# Designing a minibinder against a bacterial DUF4399 domain-containing protein

Target sequence: MFMRRIILVASLGSISLASCGGEERGRTPASMSAGEHSGPPQVLIVEPADGDTVVGPAVTVRLQAHGLAIVPAGDTTPNSGHHHLFLDRDITPAGTPIPTEPGHIVHLGTGGDTYTFDSVAPGPHRLIAVVGDAVHVPLNPWVVDTVHFVVRAP

Starting binder sequence: QSEREKLEDLQREFFKKKGYDDEAADILVKIKGDKARLMKLGISEYNYQVLKKLYEEFDALVAQ

Backbone model:
């Protein structure tokens, strides 16, 4: 039994292209908002979704964050961090820096929210996303998400 | 190489052995354990207490 997460997207925006009927104005930036840093911090693995089957060997990960800003490592913005990914690895202890391990543990230190693992073996996998501070230590309290997915050969 | 620069190089290596990468170690050496500056980086109170113990450990090592 695979669990699937439903991604809530605030669909009302001012700059967005969209609507029923043709030349409606686009999405509004107000739905992305100046208040996006309030509320509890959260990270979501949008792709792969929990329970997905993906065709490998490349697996692209897409993340979203709410309640905090995602910034490059070393940035002095309060209530911020950057993404870290654990593919088939356990998260590191609180208070310790997250290591790097090619193909398994990666830092998105430029403030990015997308990453591709190039050579993921067929079969079941677990992916953990963790937000870390300017020196790559997990935030406290934890800001974390976990998904399980399956890779199929092309 | 001044005495200060040698000490900073030792401290950078100390943090790297604790698992901090080059950029993180450089930040920690430059900040010299100043709590207000660390908190401006978004480092939580919990993580600051861990760092404080590391700064104290380094000071003890170089005092011998």

All structures and binding effects described here are computed, not measured.

## Trial 1: L28I/L41M

Binder L28, in helix 2, rests against target V135, while binder L41, in helix 3, contacts target T76 and A134. What does L28I/L41M do?

Prediction: The pair is predicted to be deleterious, so the starting design remains the current lead. I28 keeps target V135, M41 keeps target T76 but loses A134, and binder N47 gains target V137. These small shifts do not clearly explain the setback.

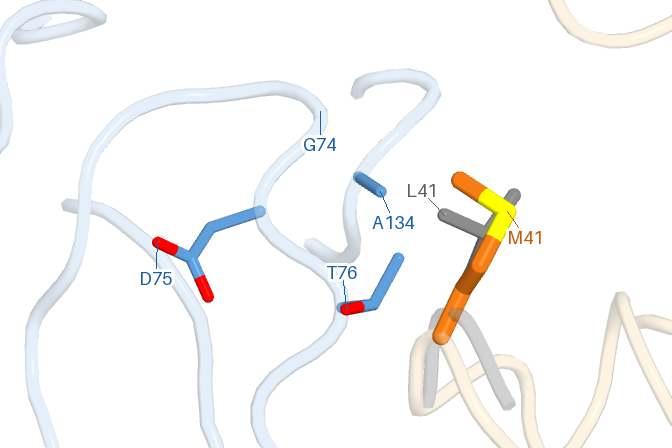
L41M beside target G74, D75, T76 and A134, with the old side chain gray, the new one orange and target residues blue. Each close-up shows one of several predicted models, with close polar atoms joined by dashes; the text counts only contacts that most of the models share.

## Trial 2: L41M/Y46F

Binder L41 meets target T76 and A134, and binder Y46, in helix 4, lies against target A94 and N140. How does L41M/Y46F fare?

Prediction: This combination is predicted to be neutral and is not kept. M41 again loses target A134, while F46 retains both of tyrosine's partners. This suggests that the ring can make those contacts without its hydroxyl.

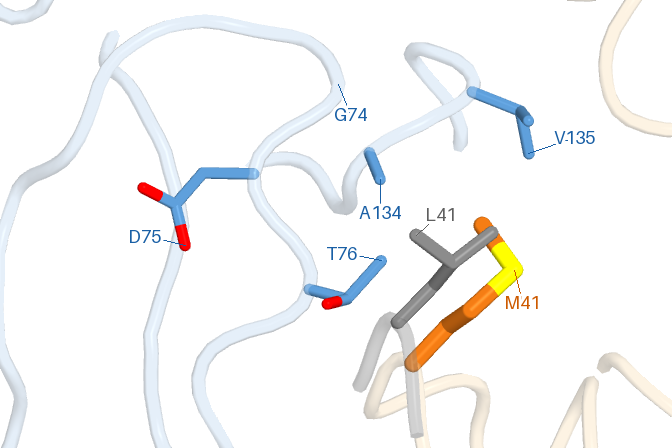
L41M with target G74, D75, T76, A134 and V135.

## Trial 3: E23D/L28I/Y46F

Binder E23, in helix 2, only grazes target A73. Binder L28 contacts target V135, and binder Y46 contacts target A94 and N140. What follows from E23D/L28I/Y46F?

Prediction: Together the replacements are predicted to be beneficial, and all three enter the current lead. D23 hydrogen-bonds to target H136, while I28 and F46 keep the earlier contacts. Binder I43 also gains target V135, and binder N47 gains target V137. The shorter aspartate may place its carboxylate well for the histidine, although its contribution is not isolated.

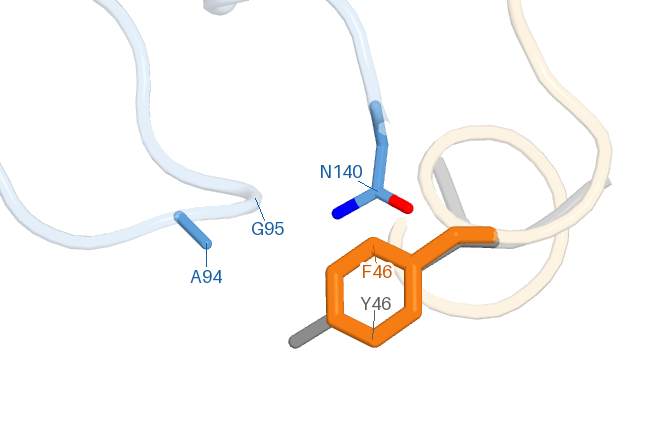
Y46F beside target A94, G95 and N140.

## Trial 4: Y20W/I27V

Binder loop residue Y20 covers target P97, V135 and V137, and binder I27, in helix 2, also touches V135. What is the effect of Y20W/I27V?

Prediction: The change is predicted to be strongly deleterious and is dropped. W20 keeps the same partners and adds a hydrogen bond to the backbone of target V135, which binder V27 still touches. The contacts do not explain the loss, but they show that an added hydrogen bond need not improve a design.

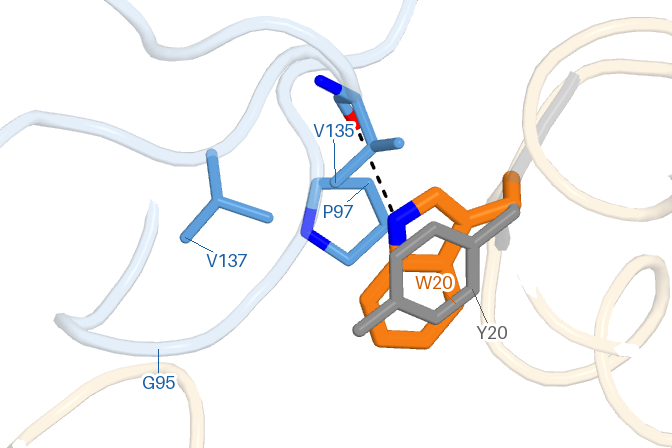
Y20W with target G95, P97, V135 and V137.

## Trial 5: G42A/F46V

Binder G42 sits in a loop, brushing target D133 and L139, while binder F46 spans target A94 and N140. How does G42A/F46V compare with the current lead?

Prediction: It is predicted to be strongly deleterious, and neither replacement stays. A42 lightly touches target T77, N79 and D133. V46 keeps only target N140, and binder I43 loses target V135. Valine is probably too short to stand in for the ring, and replacing flexible glycine may also strain the loop.

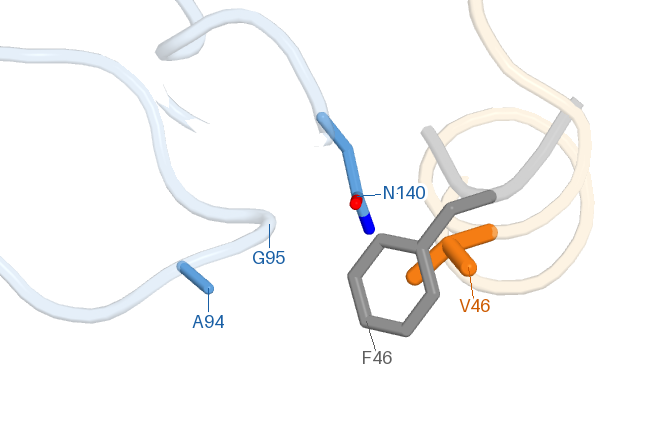
F46V near target A94, G95 and N140.

## Trial 6: D21L/L41M

Binder loop residue D21 hydrogen-bonds to target H136, and binder L41 sits against target T76 and A134. What happens with D21L/L41M?

Prediction: This pair is predicted to be beneficial, and both replacements join the current lead. L21 trades the hydrogen bond for packing against target H107 and H136. Binder D23 now packs against H136 as well as bonding to it, and M41 touches target G74, T76 and A134. Since earlier trials containing L41M brought no gain, leucine's fit against the histidine rings is a plausible contributor.

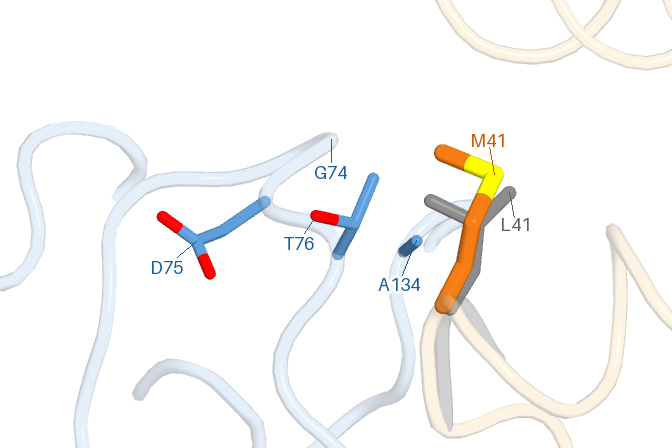
L41M alongside target G74, D75, T76 and A134.

## Trial 7: A24G/M41L

Binder A24, in helix 2, sets its methyl group against target V135, and binder M41 contacts target G74, T76 and A134. Where does A24G/M41L leave the design?

Prediction: The current lead stands, as the pair is predicted to be deleterious. G24 hardly reaches target V135, whereas L41 keeps all of methionine's partners and binder Y20 gains target V137. Glycine is the likelier cause, since it removes a nonpolar contact and tends to destabilize helices.

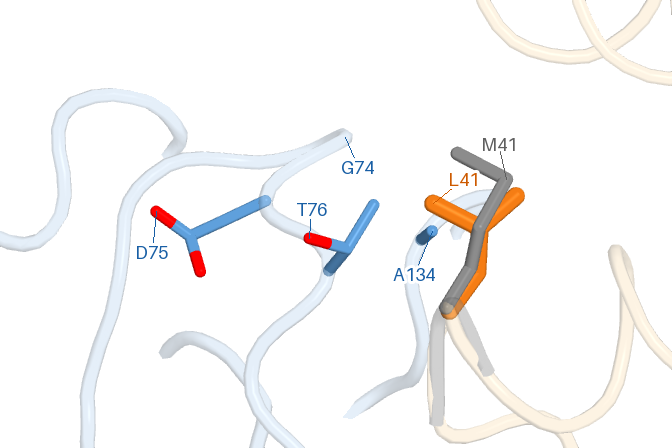
M41L with target G74, D75, T76 and A134.

## Trial 8: I27D/N47R

Binder I27 touches target V135. Binder N47, in helix 4, rests on target V137 and hydrogen-bonds to target D133 and the backbone of P138. What does I27D/N47R do?

Prediction: These replacements are predicted to be strongly deleterious and are discarded. No reliable binding pose emerges, so the new contacts are unknown. Aspartate would put a charge beside a nonpolar valine, and arginine may be too long to reproduce asparagine's hydrogen bonds, despite the nearby negative charge of target D133.

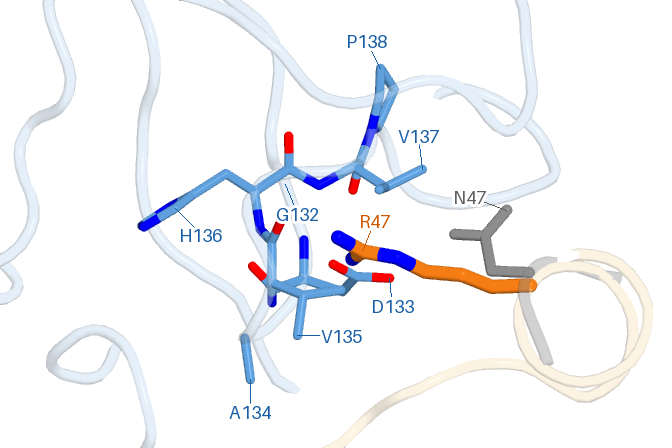
N47R laid onto the earlier design's pose, near target D133, V135, V137 and P138.

## Trial 9: G42E/F46I

Binder G42 now skims target T77, S80, D133 and L139, while binder F46 contacts target A94 and N140. How does G42E/F46I turn out?

Prediction: The variant is predicted to be strongly deleterious and is set aside. Its position on the target is uncertain. Glutamate could crowd the loop or repel target D133, and branched isoleucine may be a poor substitute for a flat ring.

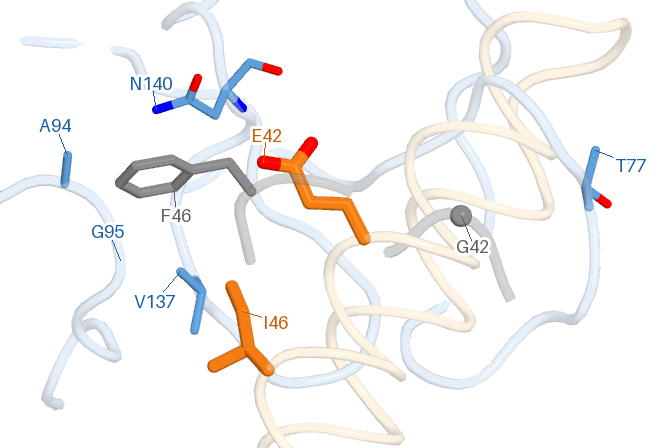
G42E/F46I overlaid on the earlier design's pose, with target T77, A94, G95, V137 and N140.

## Trial 10: D23S/I28M

Binder D23 both packs against target H136 and hydrogen-bonds to it, and binder I28 meets target V135. What comes of D23S/I28M?

Prediction: The effect is predicted to be strongly deleterious, leaving the current lead unchanged. The complex cannot be modelled with confidence. Serine may be too short to preserve the histidine interaction, and flexible methionine may fit the valine less snugly than isoleucine does.

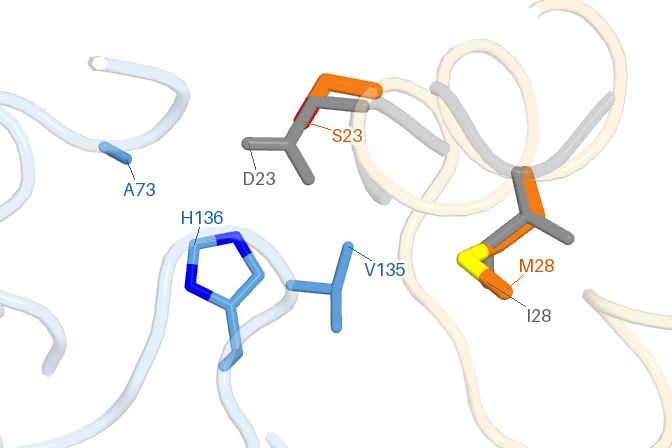
D23S/I28M with target A73, V135 and H136.

## Trial 11: Y20L/D23F/A24S

Binder Y20 contacts target P97 and V135, binder D23 bonds to target H136, and binder A24 touches target V135. How does the design respond to Y20L/D23F/A24S?

Prediction: This set is predicted to be strongly deleterious and is not carried forward. Without a trustworthy pose, the reasons are tentative. L20 lacks the aromatic ring, F23 cannot make aspartate's hydrogen bond, and S24 brings a hydroxyl to a nonpolar contact.

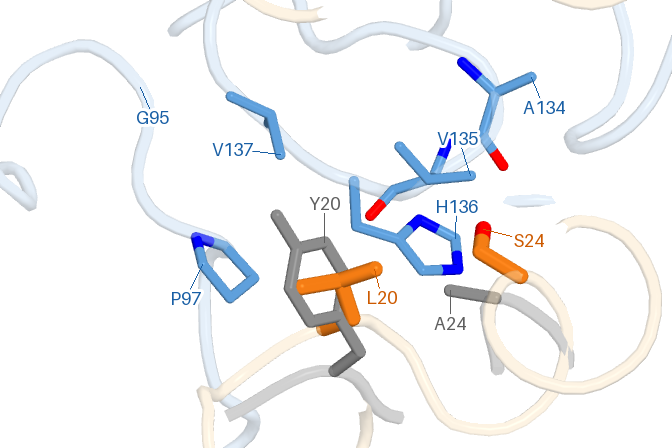
Y20L and A24S placed on the earlier design's pose, near target P97, V135, H136 and V137.

## Trial 12: I27W/M41Y/N47Y

Binder I27 meets target V135, and binder M41 meets target G74, T76 and A134. Binder N47 engages target D133, V137 and P138. What results from I27W/M41Y/N47Y?

Prediction: Introducing these aromatic residues is predicted to be strongly deleterious, so none is kept. No dependable arrangement of the complex is found. The rings may be too bulky for these sites, and tyrosine is unlikely to match asparagine's hydrogen-bonding geometry.

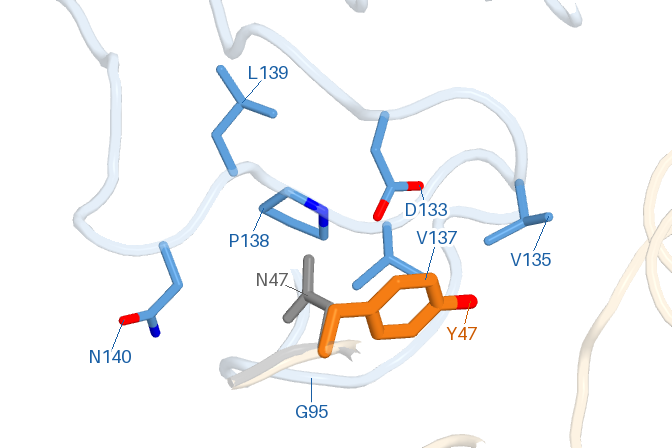
N47Y superimposed on the earlier design's pose, near target D133, V137, P138 and N140.

## Trial 13: Y20P/D23E

Binder Y20 lies against target P97 and V135, while binder D23 hydrogen-bonds to target H136. What is the effect of Y20P/D23E?

Prediction: The pair is predicted to be strongly deleterious, and the current lead holds. The pose is unresolved. Proline removes the broad aromatic surface and may distort the loop. E23 restores the starting residue, whose extra length may suit the histidine less well.

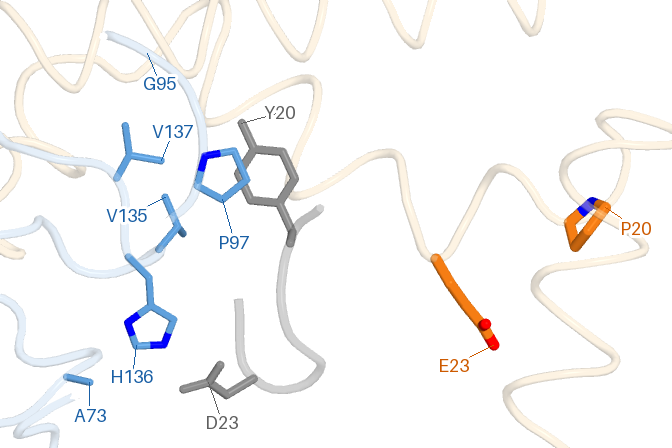
Y20P/D23E laid onto the earlier design's pose, near target A73, P97, V135 and H136.

## Trial 14: K18Q/Y20F/F46M

Binder K18, in helix 1, just reaches target P97. Binder Y20 contacts target P97 and V135, and binder F46 contacts target A94 and N140. How does K18Q/Y20F/F46M fare?

Prediction: The combination is predicted to be strongly deleterious and is dropped. Q18 still grazes target P97, and F20 keeps tyrosine's partners while adding target V137. However, M46 loses target A94, and binder I27 loses target V135. V46 also lost A94, which hints that the ring at binder position 46 matters, though the other replacements may contribute.

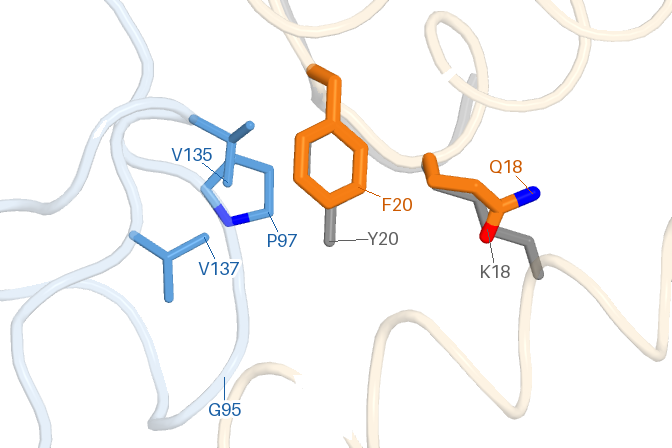
K18Q and Y20F with target G95, P97, V135 and V137.

## Trial 15: K40R/F46R/N47E

Binder K40, in helix 3, brushes target T76, T77 and P78. Binder F46 rests on target A94 and N140, and binder N47 bonds to target D133 and the backbone of P138. What does K40R/F46R/N47E do?

Prediction: It is predicted to be strongly deleterious, and nothing is retained. The binder cannot be placed reliably. Glutamate lacks asparagine's hydrogen-bond donor and may repel target D133, while R46 puts a flexible, charged chain where a ring sat.

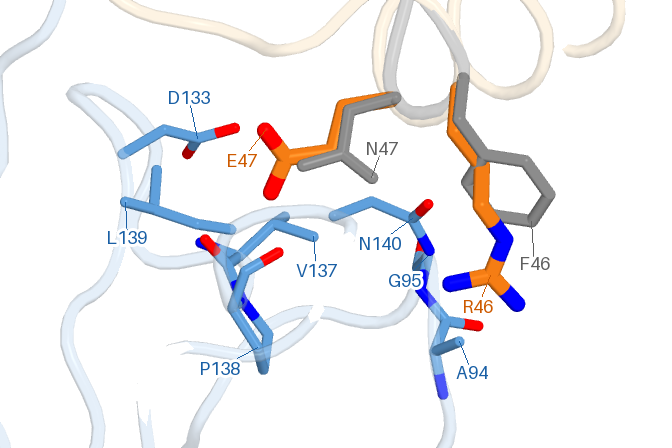
F46R and N47E overlaid on the earlier design's pose, near target A94, D133, P138 and N140.

## Trial 16: A24F/M41R

Binder A24 sits against target V135, and binder M41 lies along target G74, T76 and A134. What follows from A24F/M41R?

Prediction: The current lead stays, because this change is predicted to be strongly deleterious. No convincing pose results. Phenylalanine probably needs more room than alanine's site offers, and arginine's charge may be poorly accommodated where methionine packed.

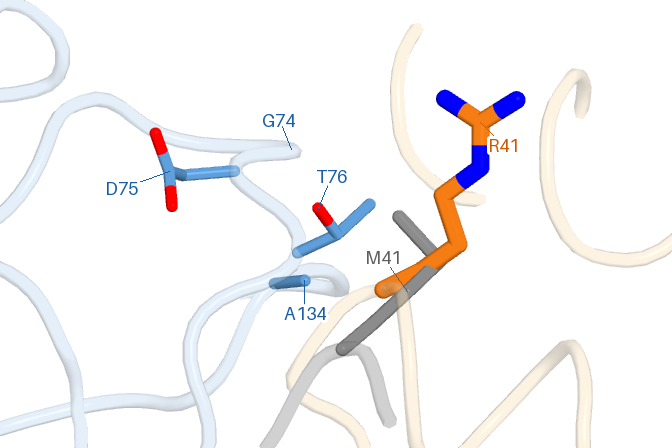
M41R placed on the earlier design's pose, with target G74, D75, T76 and A134.

## Trial 17: D23E/M41K/F46E

Binder D23 bonds to target H136, binder M41 touches target G74, T76 and A134, and binder F46 touches target A94 and N140. How does D23E/M41K/F46E compare?

Prediction: These replacements are predicted to be strongly deleterious and are rejected. The binding geometry is uncertain. Two nonpolar contact residues become charged, which probably makes them costly to bury, and the longer E23 may miss the histidine.

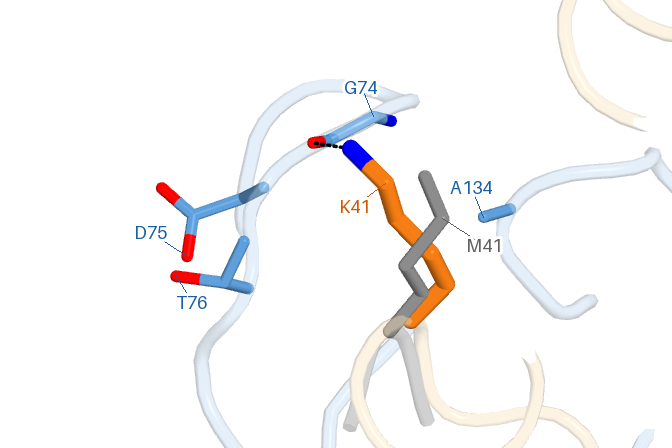
M41K beside target G74, D75, T76 and A134.

## Trial 18: R4K/I31A

Neither binder R4, in helix 1, nor binder I31, in helix 2, makes lasting contact with the target. What happens with R4K/I31A?

Prediction: The pair is predicted to be beneficial and enters the current lead. K4 and A31 also lack consistent target contacts, so the interface does not explain the gain. An indirect effect on the binder's fold is possible.

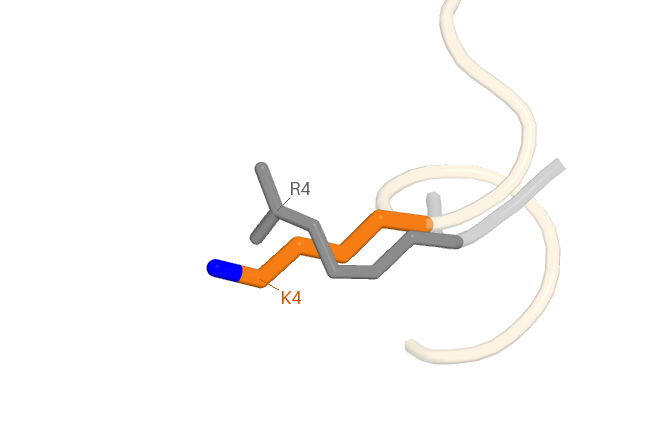
R4K, with no target residue near enough to be drawn.

## The final design

The best design comes from trial 18 and carries R4K/D21L/E23D/L28I/I31A/L41M/Y46F. It is predicted to be far better than the start, and its interface is modelled with confidence.

Final binder sequence: QSEKEKLEDLQREFFKKKGYLDDAADIIVKAKGDKARLMKMGISEFNYQVLKKLYEEFDALVAQ

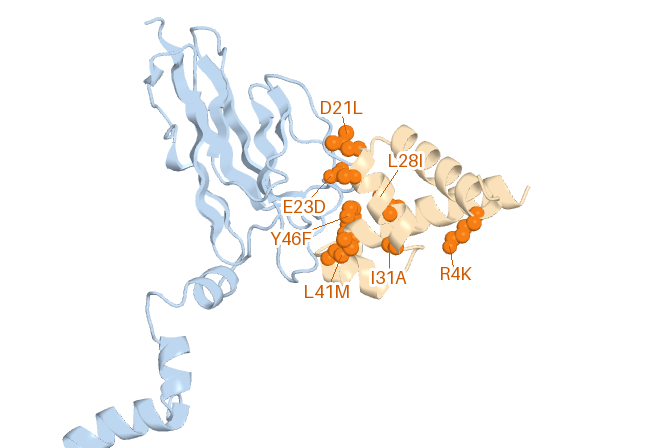
The whole final complex, with the target pale blue, the binder pale orange and side chains that differ from the start as orange spheres.

## What this target wants from a binder

The predictions favor nonpolar packing around target V135, supplied by binder Y20, A24, I27, I28 and I43, with tyrosine preferred at 20 and a small methyl group at 24. Next to this patch, they favor binder L21 against target H107 and H136, and the short acidic binder D23 hydrogen-bonding to H136.

In helix 4, the favored designs use an aromatic ring at binder position 46 to span target A94 and N140. Binder N47 bonds to target D133 and the backbone of P138, and binder V50 covers target G95. Methionine or leucine at binder position 41 suits the surface near target G74, T76 and A134.

Because the replacements come in groups, preferences at single positions remain inferences. With that caution, the predictions argue against charges at binder positions 27, 41, 46 and 47, bulky rings at 24, 27, 41 and 47, and replacing binder Y20, D23 or G42.